Designing a minibinder for a BFN domain-containing protein from Bacteroidota

Target sequence: MELIPLTLTGITYSQAHTGAYALILGEGGASSRKLPIIIGAWEAQSIAVALQGDVVPKRPVTHDLFYTFAVNFGIRVTGVLIYKLLDGIFYSSVTAVDRSGIERQIDSRTSDAVALALRFHAPIYTYGSILDQAGIYFQARYDDAADISDESGVREDEPDGDAPEEDMEHPAAIGTNLPENGFDGVSTSDLYEKLEEAVQNEDYELAARIRDEIKDRNKV

Starting binder: GPSFLNAFGLDDEEYYELFELFRQLRSRLKEELRESEDEETRANLEKLIKKVSEIMENLREEWAKSR

Structure prediction before any mutation:
């Protein structure tokens, strides 16, 4: 049972939005899996405060108080382990050590464990089996749309799409807001907007072309 | 190495990476829903799928604002 170190690669926190947020942890290496964890607003705010420094709440968030309390009594968080995934819920433990060197493992929600790990600069680990179960390879080179849109998602290096070039790339329907020969000069952000418009207008041939262009732009 | 990602200031590559990650997550959750028979598990999966869809919509909106 191998411990795999994780780093926080992102969080979708924004003060402008309400609702659900996600914490994104990644393993190291050239071809890495990402572990997305859905979290609530309070947890997202706490993690964002720890990451950005320019998100300053009027009063200390709970994890700041916890950190200060622990430090004032000589307690450090030395590690976090994400050890189980069951029914969409990740289970974690926090390892803490007091001044005498007494070590304790404390069960914790993963969002709280990460919030503490950031403040204590403690490493975060999981098992290879958790990454096999829930990890997502982020591989912009794969054709992701057509051939796997109806397929189960967890093929280890298979976050790709549908069958590439059969009939979904039909060149005939080009009454479009985009340059005729391609997408030169169109930003990827504009491509996502145009993709949404194409789908809303039921122009699925254009939508497939835009999707393929976005995929091509994210190739190495 | 890894970078911090937030809803403000995403570049094109970061936006695409996050959107595709959540699209794949949603696809995986939908497949799990298709295969699940337990009613509580199905309800939890439906809630997760909705939350992922909300995250994807928020990402698109933040990207549009930052253009």
């Amino acid at each position: 049972m191998e411990l795999i170190p994780l780093t926080l690669t992102g969080i979708t926190y924004s003060q402008a939005h309400t609702g659900a947020y996600a914490l994104i942890l990644g393993e190291g290496g050239a071809s890495s899996r990402k572990l997305p964890i859905i979290i609530g607003a309070w947890e997202a705010q706490s993690i964002a405060v720890a990451l950005q420094g320019d998100v300053v709440p009027k009063r200390p968030v709970t994890h700041d108080l916890f950190y200060t309390f622990a430090v004032n009594f000589g307690i450090r968080v030395t590690g976090v382990l994400i050890y189980k995934l069951l029914d969409g819920i990740f289970y974690s433990s926090v390892t803490a050590v007091d001044r005498s060197g007494i070590e304790r493992q404390i069960d914790s929600r993963t969002s709280d464990a990460v919030a503490l790990a950031l403040r204590f600069h403690a490493p975060i680990y999981t098992y290879g089996s958790i990454l096999d179960q829930a990890g997502i390879y982020f591989q912009a080179r794969y054709d992701d749309a057509a051939d796997i849109s109806d397929e189960s998602g967890v093929r280890e290096d298979e976050p790709d799409g549908d069958a590439p070039e059969e009939d979904m790339e039909h060149p005939a329907a080009i009454g479009t807001n985009l340059p005729e020969n391609g997408f030169d000069g169109v930003s990827t952000s504009d491509l996502y907007e145009k993709l949404e418009e194409a789908v809303q207008n039921e122009d699925y041939e254009l939508a497939a072309r835009i999707r393929d262009e976005i995929k091509d732009r994210n190739k190495v | 190495g890894p970078s911090f990602l937030n809803a403000f200031g995403l570049d094109d590559e970061e936006y695409y990476e996050l959107f595709e990650l959540f699209r794949q997550l949603r696809s995986r959750l939908k497949e799990e829903l298709r295969e699940s028979e337990d009613e509580e598990t199905r309800a939890n999966l439906e809630k997760l799928i909705k939350k992922v869809s909300e995250i994807m919509e928020n990402l698109r909106e933040e990207w549009a604002k930052s253009r």

The binder's two helices lie across target strand residues including A22, P36 and I38, and reach target loop residues H17, I136 and F138. All structures and outcomes here are computed, so real binding may differ. Each candidate changes binder residues in the template, the best design so far.

1. What follows from E17N+L21M+I55L, when E17 touches target F138, L21 target K34 and P36, and I55 target T12 and A20 to A22? Predicted binding is about the same, and the template stays. N17 keeps its contact, M21 trades target K34 for I24, I136 and F138, and L55 loses target T12. Similar hydrophobic side chains seem tolerated.

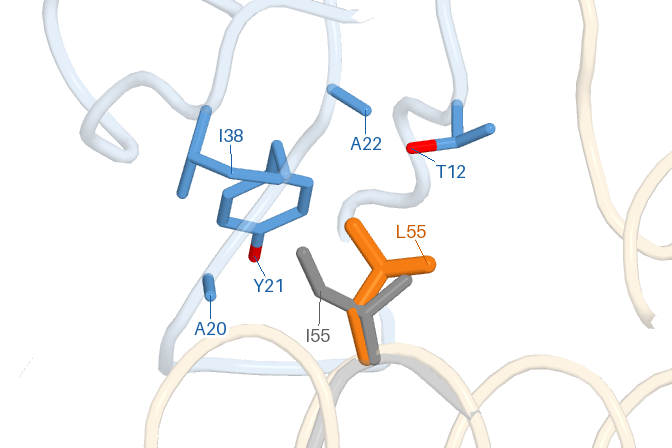
I55L beside target T12, A20 and A22, with the old side chain gray, the new orange and the target blue. Throughout, dashed lines are the polar contacts of just the one model drawn; the text counts only contacts that most of the models share.

2. How does F8P+Y16E+E31R fare, when only Y16 has a steady partner, target Y192? It is a better predicted binder and becomes the template. E16 merely grazes target Y142, but the binder shifts: its F4 gains target G10 and I24, and its E62 hydrogen-bonds to target S14. The benefit may be indirect.

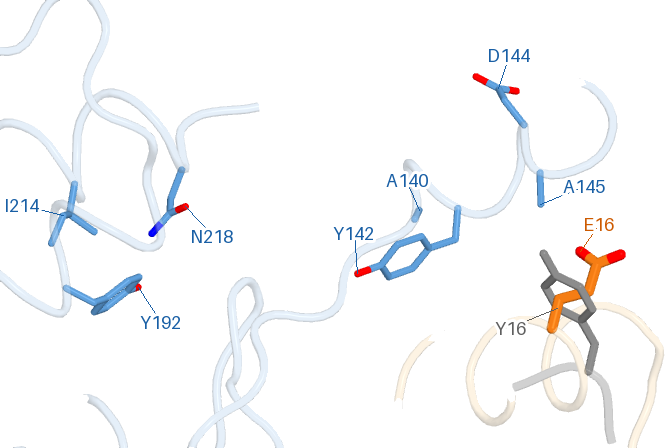
Y16E with target Y142 and Y192.

3. In Y15F+I55R+M56L, only I55 starts in steady contact, with target A20 to A22 and I38. What happens? This is a far poorer predicted binder, with no reliable placement. Burying a charge against nonpolar strand residues is a plausible cause.

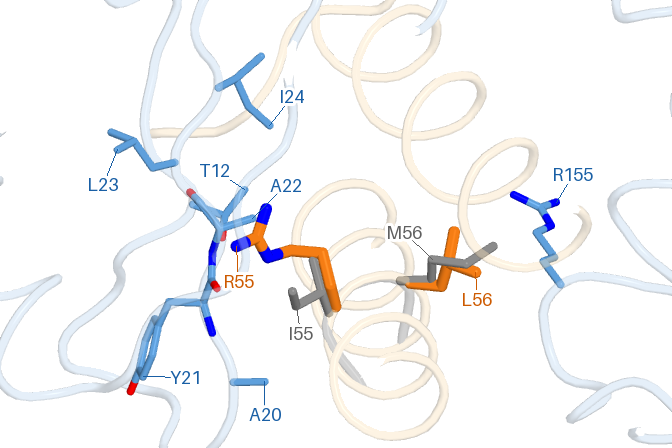
I55R+M56L on the template's pose, near target A20 to A22.

4. What about L21W+T41Y+R60N, where L21 meets target I24 and I136, T41 meets target D87, and R60 is free? The candidate is a much poorer predicted binder, and its position is uncertain. Tryptophan may be too bulky at 21, though the other changes could contribute.

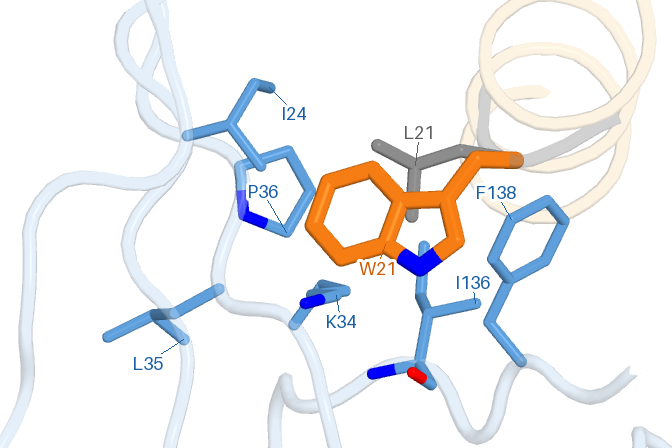
L21W on the template's pose, near target I24 and I136.

5. L21Y+I55M alters the residues lying on target I24 and I136, and on target A20 to A22 and I38. How does it compare? A far poorer predicted binder results, lacking a dependable pose. A ring at 21 may again crowd the site, but methionine's effect cannot be separated.

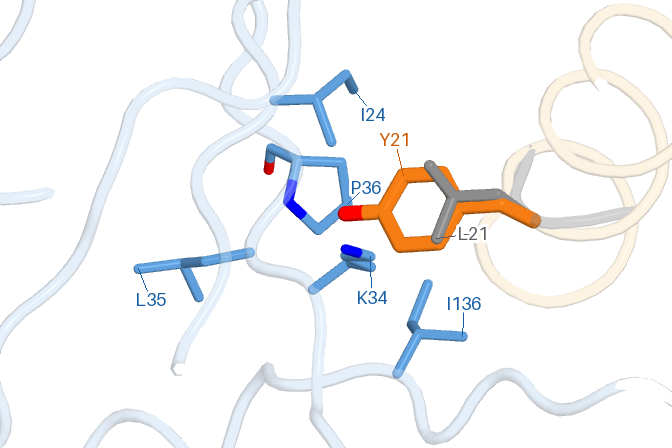
L21Y on the template's pose, near target I24 and P36.

6. What does Y15H+L21T+F22L do, with Y15 free, L21 on target I24 and I136, and F22 on target T12, A22 and I24? It makes a poorer predicted binder. T21 touches target P36 and I136, while L22 only brushes target A22. The smaller side chains probably cover this hydrophobic surface less well.

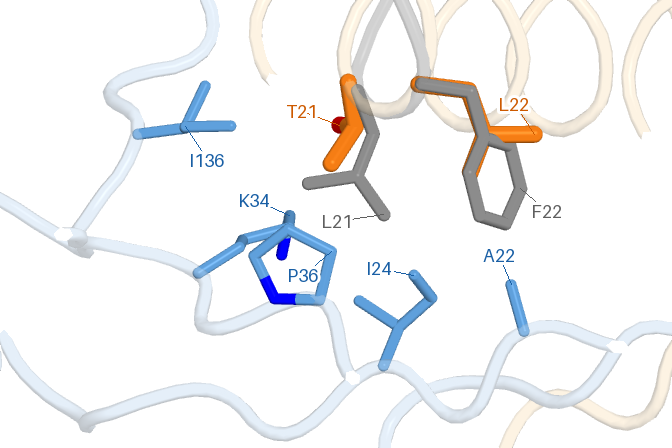
L21T+F22L with target A22, I24, P36 and I136.

7. Before E17D+F19P+E62R, E17 touches target F138, F19 is free, and E62 hydrogen-bonds to target S14 and H17. What is the effect? The candidate is a poorer predicted binder and sits differently. D17 keeps its partner, but R62 rests on target Y13 without those bonds. Their loss may matter, as may proline's tendency to disrupt helices.

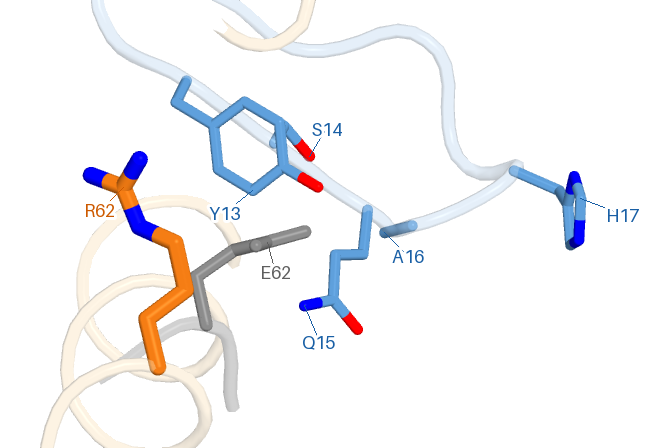
E62R with target Y13, S14 and H17.

8. Where does L5V+E17D+R31S lead, given L5 on target I11, Y13 and A48, E17 on target F138, and R31 free? It leads to a poorer predicted binder. D17 adds a salt bridge to target R141, but V5 loses target A48, and binder N58 and E62 lose interactions with target H17. These losses may outweigh the bridge.

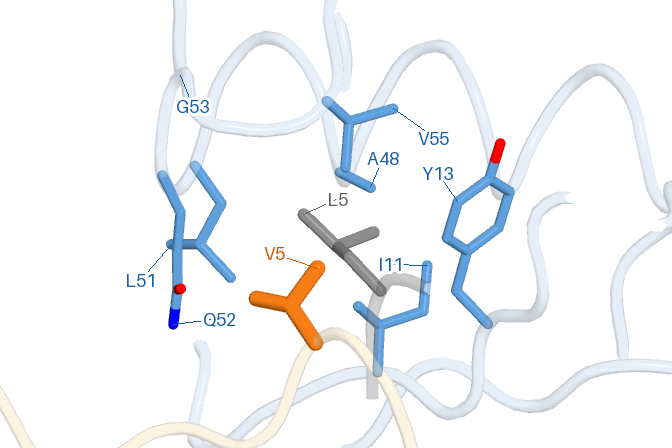
L5V with target I11, Y13 and A48.

9. E20D+Q24E+R31Y replaces E20, on target Y142, Q24, on target I136, and the free R31. How does it do? It is a far poorer predicted binder and cannot be placed reliably. A new charge beside the target's nonpolar I136 is one possible reason.

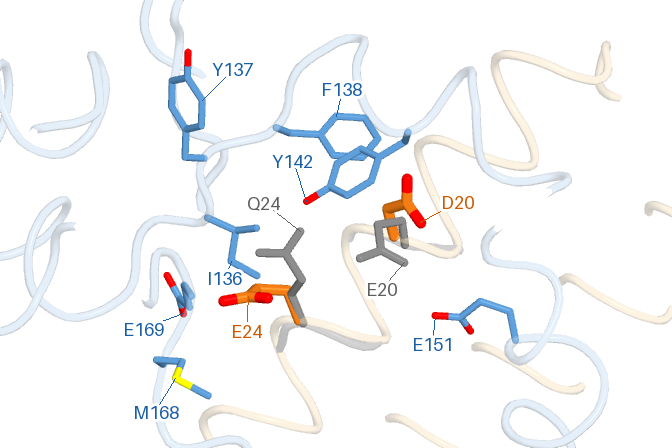
E20D+Q24E on the template's pose, near target I136 and Y142.

10. What comes of R23F+I55E, with R23 free and I55 against target A20 to A22 and I38? The result is a much poorer predicted binder with no trustworthy pose. As with arginine, a charge at 55 probably suits this patch badly.

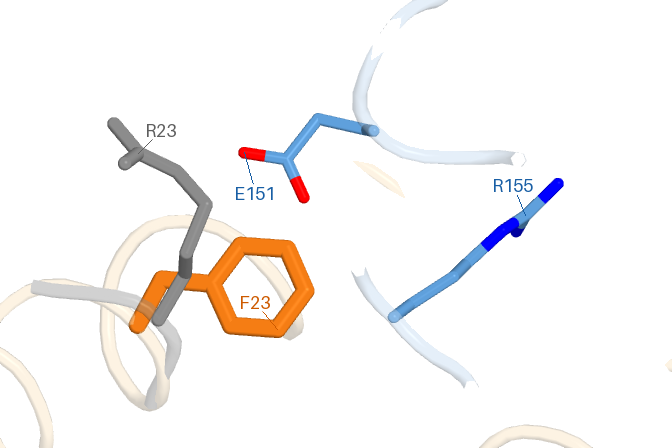
R23F on the template's pose, near target E151 and R155.

11. Of the residues replaced in E17R+R26Y+M56Q, only E17 has a steady partner, target F138. What should be expected? This candidate is a far poorer predicted binder, its placement unresolved. Charge reversal at 17 may contribute, but the contacts do not settle the cause.

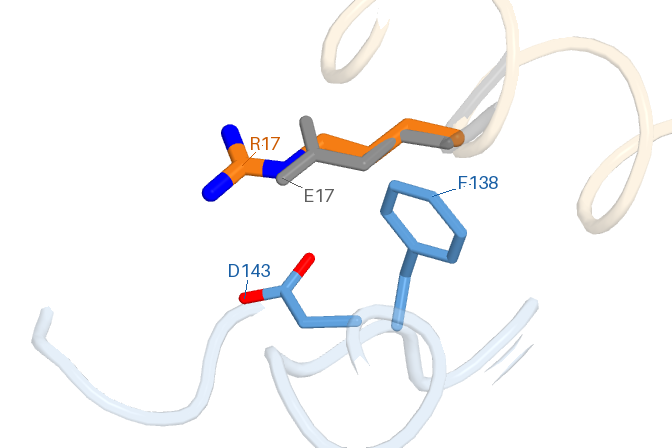
E17R on the template's pose, near target F138 and D143.

12. How does F4L+R42K+E61A turn out, when F4 covers target T9 to I11 and I24, R42 is free, and E61 touches target H17? It is a comparable predicted binder, so the template stands. L4 moves to target Y13, A48 and Q52, A61 loses contact, and binder R23 forms a salt bridge with target E196. Gains and losses may cancel.

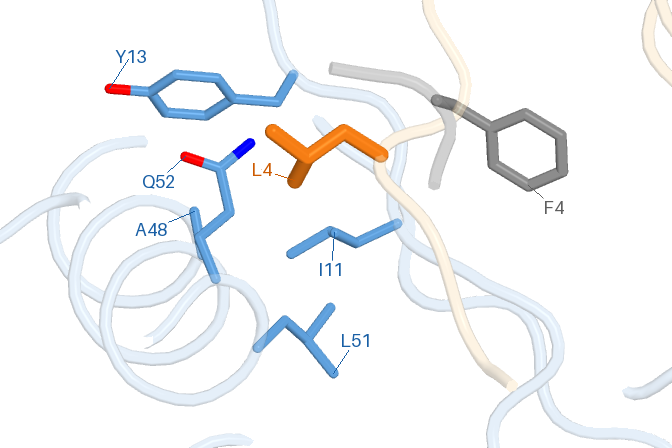
F4L with target I11, Y13, A48 and Q52.

13. In R34F+L48F+E61D, R34 initially grazes target D162, L48 lies on target I38 and G88, and E61 on target H17. What results? The design becomes a far poorer predicted binder. F34 nestles among target helix residues including V199 and Y204, and F48 keeps its partners, but binder N58, D61 and E62 lose interactions with target H17. The new packing may pull the binder from that loop.

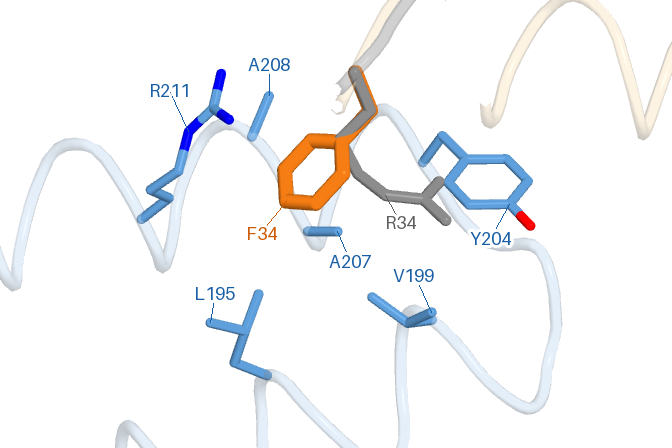
R34F with target L195, V199, Y204 and R211.

14. What of E17V+N58D, where E17 touches target F138 and N58 hydrogen-bonds to target H17? The pair yields a poorer predicted binder. V17 keeps its partner, but D58 and binder E62 both let go of target H17, which likely explains the decline.

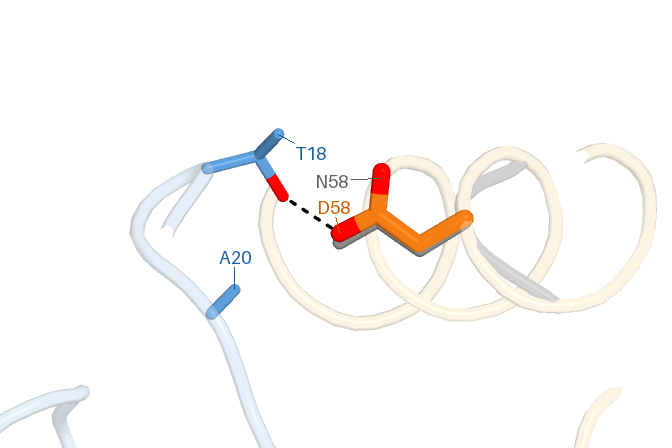
N58D with target T18 and A20.

15. Before S3P+L21I+L45F, S3 skims target T9, G10 and L51, L21 touches target I24 and I136, and L45 is free. How does the candidate compare? A better predicted binder emerges and becomes the template. P3 meets target L8 and L51, I21 adds target K34 and P36, and F45 covers target D87 and G88. Binder F4 and N44 gain hydrogen bonds to the backbone of target T9 and D87, respectively. Broader packing probably helps, though no change is isolated.

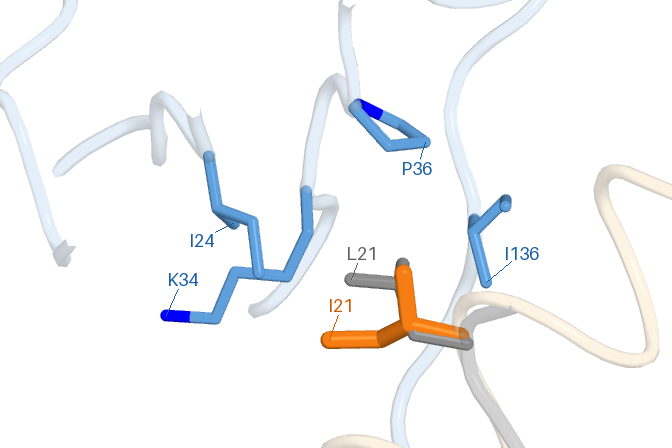
L21I with target I24, K34, P36 and I136.

16. What does E16I+E62D bring, when E16 grazes target Y142 and E62 rests on target H17? It gives a better predicted binder, and both changes are kept. I16 lies against target A207 and R211, and D62 hydrogen-bonds to target H17. Binder F19 reaches target V199, and binder E13 forms a salt bridge with target K215. Isoleucine plausibly suits the nonpolar parts of this helical surface, while the shorter acid may align better with histidine.

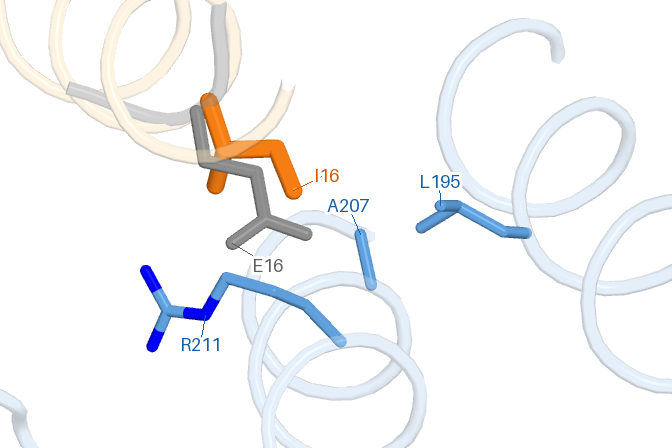
E16I with target L195, A207 and R211.

The best design, a far better predicted binder than the start, carries S3P+F8P+Y16I+L21I+E31R+L45F+E62D: GPPFLNAPGLDDEEYIELFEIFRQLRSRLKRELRESEDEETRANFEKLIKKVSEIMENLREDWAKSR

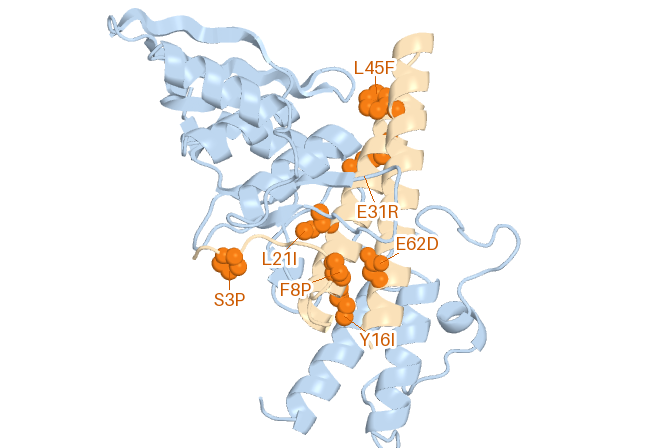
The final complex, with the target pale blue, the binder pale orange and changed side chains as orange spheres.

The predictions favor a hydrophobic center over the target's strands: medium-sized, nonaromatic side chains at binder positions 21 and 55, with F22 and L48 alongside. Around it, they favor binder P3 and F45 for extra packing, I16 against the target's helical region, and N58 and D62 as hydrogen-bonding partners for target H17.

They disfavor rings at binder position 21, charges at 55, shrinking 21 and 22 together, and giving up the hydrogen bonds to target H17, even for new contacts elsewhere. Because every candidate combines changes, each preference remains an inference.